The target is a bacterial EIIA 2 protein of the phosphoenolpyruvate-dependent sugar phosphotransferase system. Its site combines nonpolar side chains from helices and strands with a rim of polar and charged residues. The starting design, a 90-residue minibinder, meets it mainly through helices 1 and 3.

Target sequence: MLSMMEGVKKMASRKIDGILNERLIDLDLVARNKREAIEGLVDRLYEVGNVTDREDFIKDVFEREKEGVTGIGNHIAIPHGKSDAVKATSIAVGRVKDGIPWESLDREPVRVVILFAVRNADTTNVHLKLLSEVAMALADDDTLKRLLETDDKKEIIHLLSQEMN

Starting binder: NKDEEVKAMREIYKRMIELLVEVDEDDDDDEDIEEAEEILEEFREVLQELEEVDEDDDDLYDKLFWALFKLMIRFLLAMRRIIKRRRERQ

The two are predicted to dock like this:
């Protein structure tokens, strides 16, 4: 585990600052299904200015949802979109208290949605840094537990932005 | 750049192999080890496909790249369960 994480960190040496902030976190997301959850998170991306065309980005995300299962287990889903509608690569995090139906590898409802918004023009370093931060966070049971439980948006940012040694 | 991303995924694959070898102690009945082995084989296959993608086929490249990212997360979760269970036996 640790050896693999060091290899990922070597490839992504810059901080992930500005990719996630409190405005992109909704710990009380009101959603009854996948569509409402994605739309709510895209609304936050749009309000911040990181997505410039809501409908185009939502469409891109749903085209990619057709390509595979994005629920990775432990009540977590990691959908993504990559399009010209994204002005700045970022992530949005939503939590739905009671869970929602979502295709998932463990067939459990999803409670936490981590939506990746990827700009077509972004460099390899942005991709690798984003992947490094999220992989480290999601490979840790304590982090998964805190993502489901915390009421503190700053803790969400800390959990997903933790630096590797 | 795509070449750097592919190199990163190749390096990740090598480290996944190293991690699995470190924890594989001849426990044939461990379901998480079997899952990790299956994920590792799928990762290898998808990585081979990614390496062969036409430079102009951005849609296929993105699809395969994100498949590898999801496989990596699944592998790490399986490995974490294995490591945790072995620490509890000690």
């Amino acid at each position: 585990m640790l050896s693999m994480m060091e290899g990922v960190k070597k490839m992504a040496s810059r901080k992930i600052d500005g990719i996630l902030n409190e405005r992109l976190i909704d710990l009380d997301l009101v959603a009854r299904n996948k569509r409402e959850a994605i739309e709510g998170l895209v609304d936050r991306l749009y309000e911040v200015g990181n997505v410039t065309d809501r409908e185009d980005f939502i469409k891109d995300v749903f085209e990619r949802e057709k390509e595979g299962v994005t629920g990775i287990g432990n009540h977590i889903a990691i959908p993504h979109g990559k399009s010209d509608a994204v002005k700045a690569t970022s992530i949005a995090v939503g939590r739905v208290k009671d869970g929602i139906p979502w295709e998932s590898l463990d067939r459990e409802p999803v409670r936490v949605v981590i939506l990746f918004a990827v700009r077509n023009a972004d460099t390899t370093n942005v991709h690798l840094k984003l992947l490094s931060e999220v992989a480290m966070a999601l490979a840790d049971d304590d982090t998964l537990k805190r993502l489901l439980e915390t009421d503190d948006k700053k803790e969400i940012i800390h959990l997903l932005s933790q630096e590797m040694n | 750049n795509k070449d750097e991303e592919v190199k990163a995924m190749r390096e990740i694959y090598k480290r996944m192999i190293e991690l699995l070898v470190e924890v594989d102690e001849d426990d044939d009945d461990d379901e998480d080890i079997e899952e990790a082995e299956e994920i590792l084989e799928e990762f290898r296959e998808v990585l081979q496909e990614l390496e062969e993608v036409d430079e102009d086929d951005d849609d296929l490249y993105d699809k395969l790249f994100w498949a590898l990212f999801k496989l990596m997360i699944r592998f790490l979760l399986a490995m974490r369960r294995i490591i945790k269970r072995r620490r509890e036996r000690q």

All structures and outcomes here are computed predictions, with no laboratory measurement behind them. Each trial mutates the parent sequence, the best binder so far, and is compared with it. Mutations carry forward only where stated.

## Trial 1

What follows from D62Q in helix 3?

Result: The mutation is predicted to destabilize the complex. Binder D62 forms a salt bridge with target K82, whereas neutral glutamine only rests against that lysine. The lost charge pairing probably explains the cost.

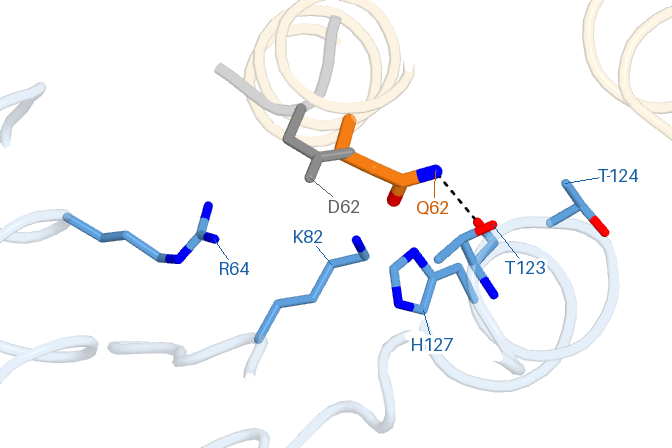
D62Q near target R64 and K82, with the old side chain gray, the new one orange and target residues blue. Here and below, any dashes link polar atoms that lie close in one sampled model; the description keeps to bonds found in a majority of the models.

## Trial 2

How does the complex respond to F69K in helix 3?

Result: Strong destabilization is predicted, with no reliable binding arrangement. The binder's phenylalanine lies against target I78, F116, L131 and V134. Lysine would bring a charge into this oily patch, where shedding water is likely to be costly.

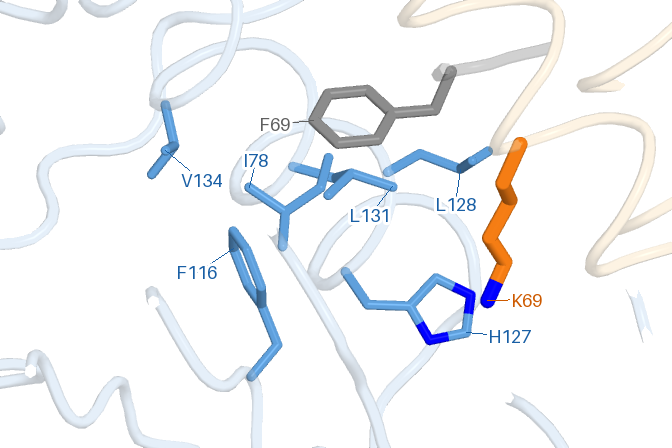
F69K with target I78, F116, L131 and V134.

## Trial 3

What happens when E5T in helix 1 accompanies I73W in helix 3?

Result: The pair is predicted to destabilize the complex greatly, leaving its geometry uncertain. In the parent, binder E5 touches target T124 and binder I73 meets target L138. Tryptophan may be too bulky, or threonine a poor replacement for glutamate; the effects cannot be separated.

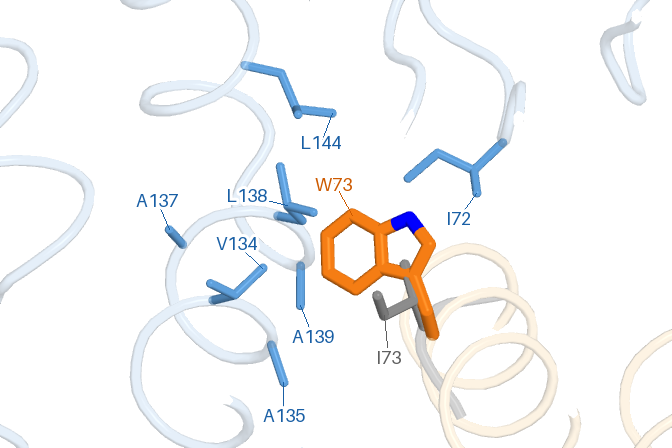
I73W laid onto the earlier design's pose, near target A135 and L138.

## Trial 4

What does K70L do in helix 3?

Result: Predicted stability is essentially unchanged. Leucine contacts target I78 as lysine does, plausibly substituting for its hydrocarbon stem. Binder K63 also gains a salt bridge to target E67, without net benefit.

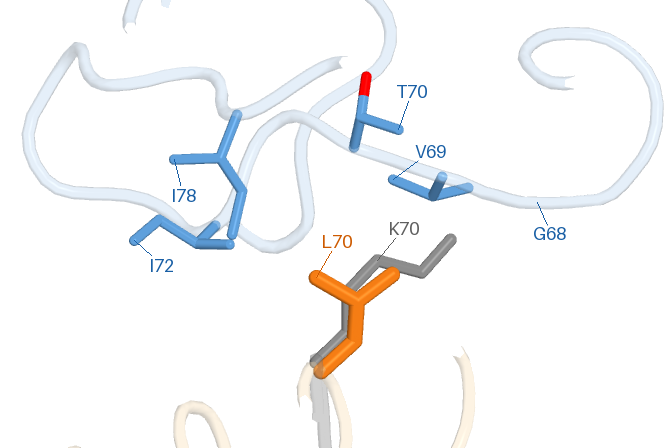
K70L beside target T70, I72 and I78.

## Trial 5

How do E5R in helix 1 and K84E in helix 3 fare together?

Result: These charge reversals are predicted to destabilize the complex severely, and no dependable pose emerges. Binder K84 pairs with target D141, which glutamate would likely repel. Arginine may also disturb the binder's contact with target T124, so either mutation could be responsible.

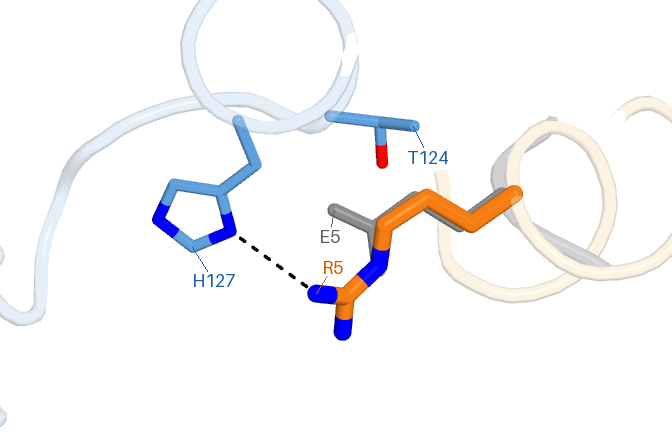
E5R near target T124 and H127.

## Trial 6

What comes of L19F in helix 1 with L76M in helix 3?

Result: The complex is predicted to be about as stable as before. Binder position 19 loses target M1, while position 76 keeps target A139 but loses M1, M4 and M5. Packing against these N-terminal methionines therefore seems dispensable.

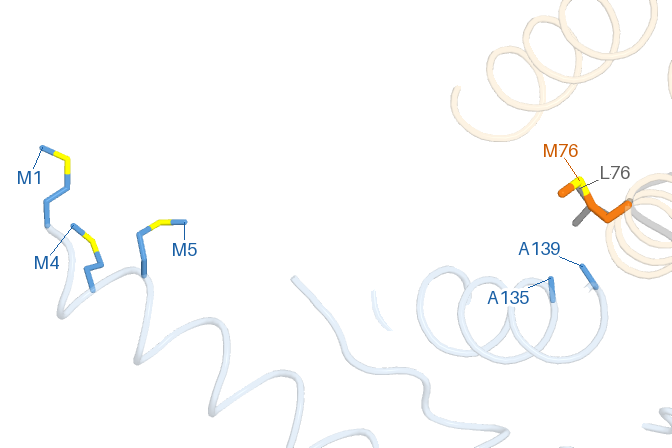
L76M with target M1, M4, M5 and A139.

## Trial 7

What is the effect of K70E and I73E, both in helix 3?

Result: A large destabilization is predicted, and the binder cannot be placed with confidence. The original side chains lie against target I78 and L138, respectively. Carboxylates probably suit these nonpolar partners poorly, though each mutation's share is unknown.

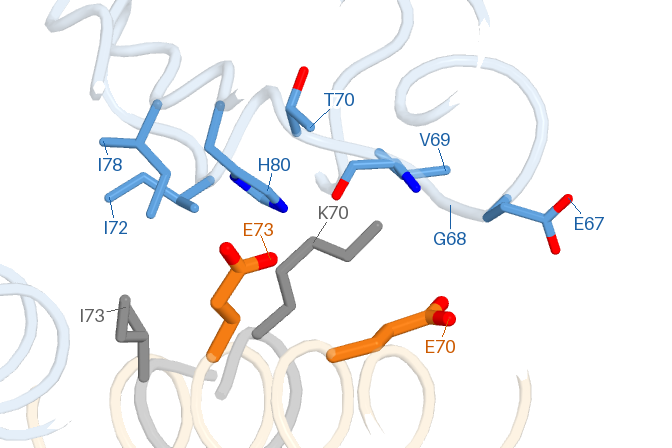
K70E and I73E near target I72, I78 and H80.

## Trial 8

What does K84R do in helix 3?

Result: Little changes in predicted stability. Arginine preserves the salt bridge to target D141, suggesting that either positive side chain serves here.

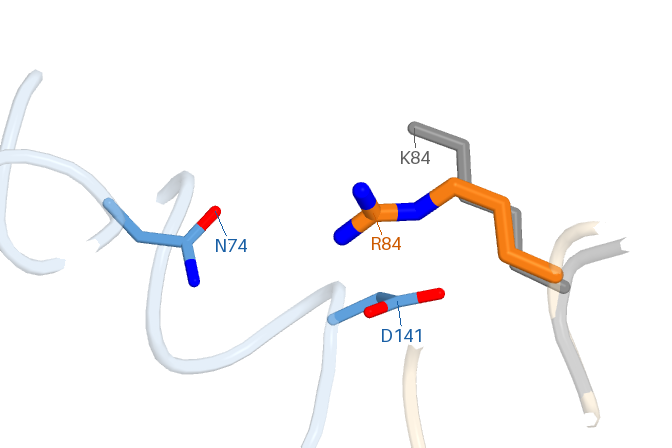
K84R near target N74 and D141, with the old binder laid onto the new pose.

## Trial 9

How does E18D in helix 1 affect the complex?

Result: It is predicted to have a neutral effect. Neither acid makes lasting contact with the target, so shortening the side chain presumably leaves the interface undisturbed.

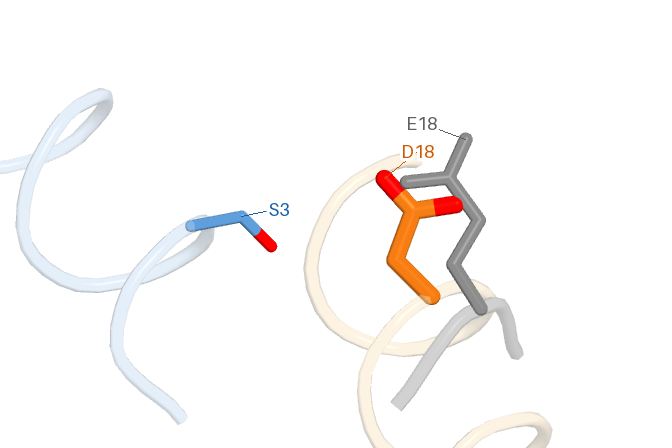
E18D near target S3.

## Trial 10

What happens with E4K and E5D in helix 1?

Result: Predicted stability holds level. Binder K4, unlike the original glutamate, grazes target N125. Binder D5 retains contact with target T124 and adds packing and a backbone hydrogen bond to N125. Elsewhere, binder D62 trades target K82 for R64 and H80, and binder R80 loses its salt bridge to target D141. Gains and losses may cancel.

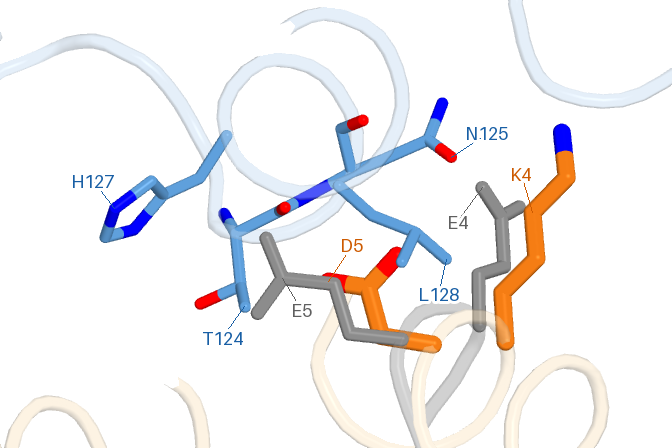
E4K and E5D with target T124, N125 and H127.

## Trial 11

What follows from A8F in helix 1?

Result: This mutation is predicted to stabilize the complex and enters the parent sequence. Alanine reaches only target M11, while phenylalanine also reaches target V8 and L128, plausibly burying more nonpolar surface. Binder D62 switches partners as in trial 10, where no net gain appears, so the ring is the likelier explanation.

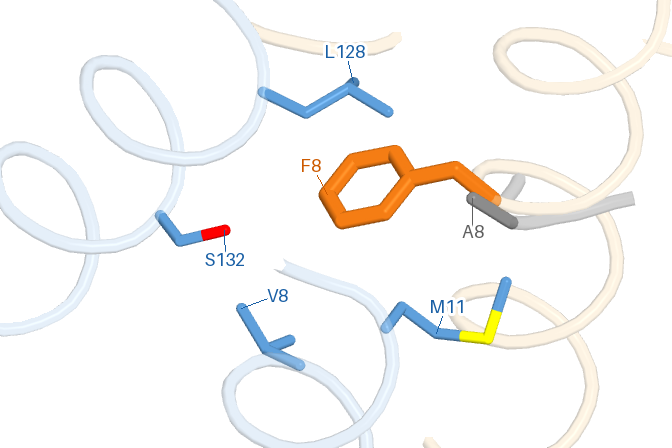
A8F with target V8, M11, L128 and S132.

## Trial 12

How does M72Y in helix 3 fare?

Result: It is predicted to stabilize the complex substantially and is carried forward. Methionine contacts target M4, whereas tyrosine lies against target A135, whose small side chain may leave room for a ring. Binder L76 also gains A135, and binder F8 exchanges target M11 for S132. The benefit may come from closer seating along the target helix bearing S132 and A135.

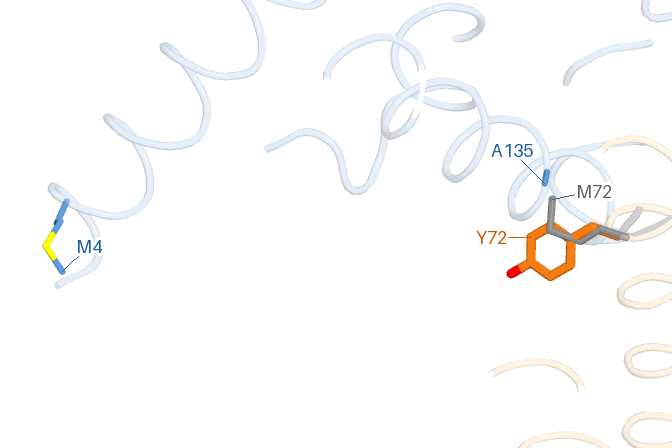
M72Y with target M4 and A135.

## Trial 13

What do F8M in helix 1 and K70L in helix 3 do together?

Result: Marked destabilization is predicted. Binder M8 keeps target L128 but loses S132. Binder L70 keeps target I78 but cannot make the hydrogen bond that lysine now donates to the target V69 backbone. Binder E5 also loses its hydrogen bond to target H127. The neutral K70L in trial 4 casts suspicion on F8M, although that comparison uses a different parent.

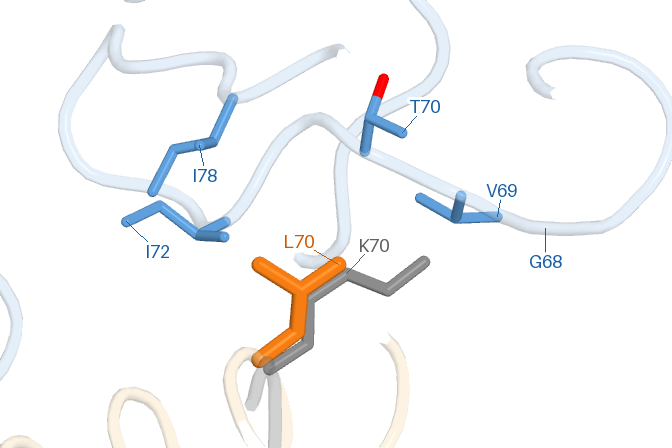
K70L near target V69, T70 and I78.

## Trial 14

What is the effect of K70F with L77D in helix 3?

Result: The pair is predicted to stabilize the complex, and both mutations join the parent sequence. Binder F70 gives up the hydrogen bond to target V69 but extends its packing from target I78 to T70, I72 and H80. Binder position 77 exchanges contact with target A139 for a hydrogen bond to target N74. Broader packing and a matched polar partner could both help, but neither is tested alone.

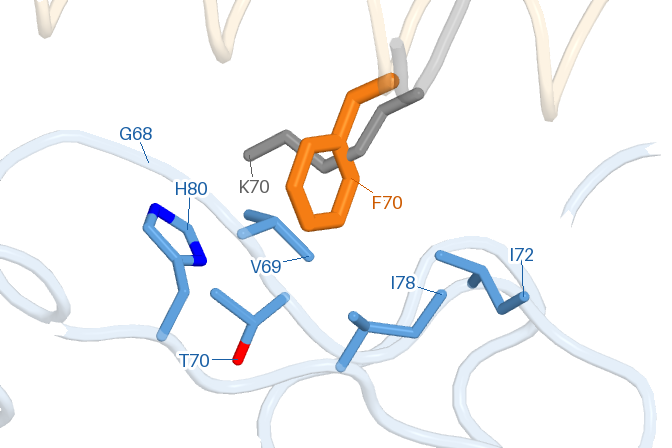
K70F with target T70, I72, I78 and H80.

## Trial 15

What does N1G do in the binder's opening loop?

Result: No appreciable change in stability is predicted. The hydrogen bond to target N125 uses the binder's backbone, which glycine still supplies.

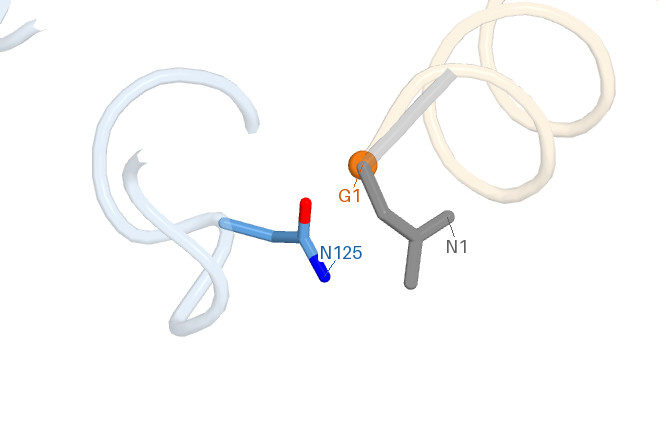
N1G beside target N125.

## Trial 16

How does the complex respond to I12L in helix 1?

Result: Its predicted stability stays much the same. In this parent, binder position 12 has no persistent target partner, and leucine finds none either, which likely explains the tolerance.

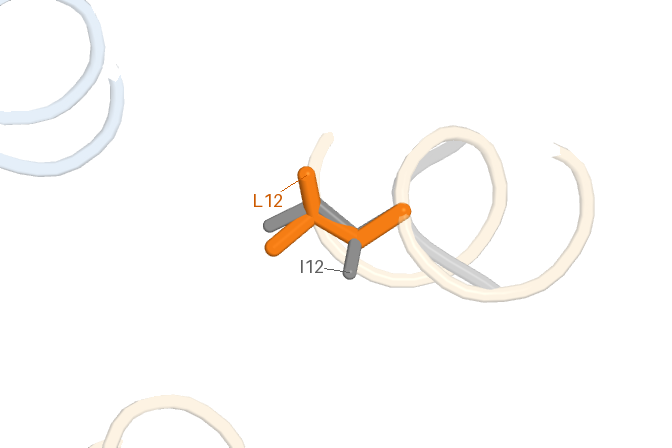
I12L, with no target residue close enough to draw.

## Trial 17

What comes of F65I and R80W, both in helix 3?

Result: Together they are predicted to destabilize the complex sharply. Binder F65 covers target L128 and L131, but isoleucine merely brushes L128. Binder R80 touches target A139, D141 and L144 and forms a salt bridge with D141; tryptophan retains only packing and a hydrogen bond to D141. The binder also shifts position. Lost nonpolar coverage, lost charge pairing or both could account for the decline.

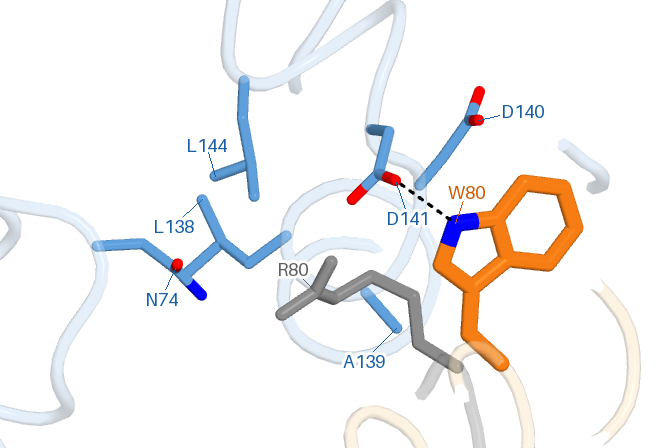
R80W near target A139, D141 and L144.

## Trial 18

What happens with K63N in helix 3?

Result: The mutation is predicted to leave stability about where it is. Both side chains rest against target E67, so this contact apparently needs no positive charge.

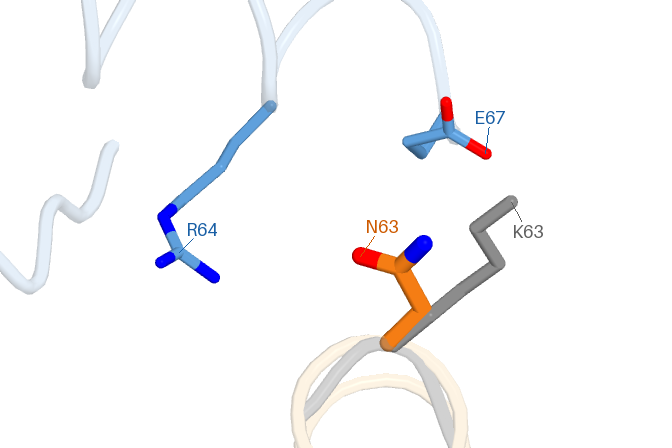
K63N near target R64 and E67.

## What the target wants

The best design comes from trial 14 and carries A8F, M72Y, K70F and L77D. Its interface is modelled with confidence, and it is predicted to form a much more stable complex than the starting binder.

Final binder: NKDEEVKFMREIYKRMIELLVEVDEDDDDDEDIEEAEEILEEFREVLQELEEVDEDDDDLYDKLFWALFFLYIRFLDAMRRIIKRRRERQ

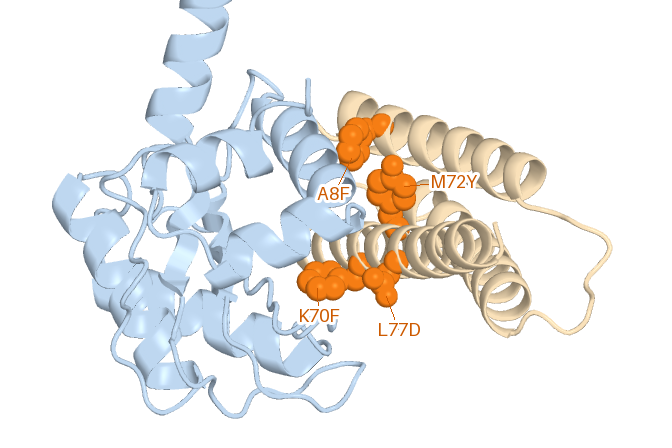
The final complex, with the target pale blue, the binder pale orange and side chains that differ from the start as orange spheres.

The predictions favor a nonpolar, largely aromatic binding face. The clearest evidence supports binder F8 against target L128 and S132, binder Y72 against target A135, and binder F69 against target L131 and A135. Binder F65, W66, F70, I73 and L76 extend this face across target I72, I78, H80, F116, L128, L131, A135 and A139, though their individual contributions are not isolated.

Around the rim, the predictions favor complementary polar groups, especially an acid at binder position 62 facing target R64 and K82. The best design also pairs binder R80 with target D141, binder D77 with target N74, and binder E5 with target H127. Binder positions 1, 12, 18 and 63 tolerate the replacements tried.

The predictions argue against lysine at binder position 69 and against neutralizing position 62. Paired mutations further suggest caution with acids at binder positions 70, 73 and 84, tryptophan at 73 or 80, loss of the acid at 5, and loss of the rings at 8 or 65.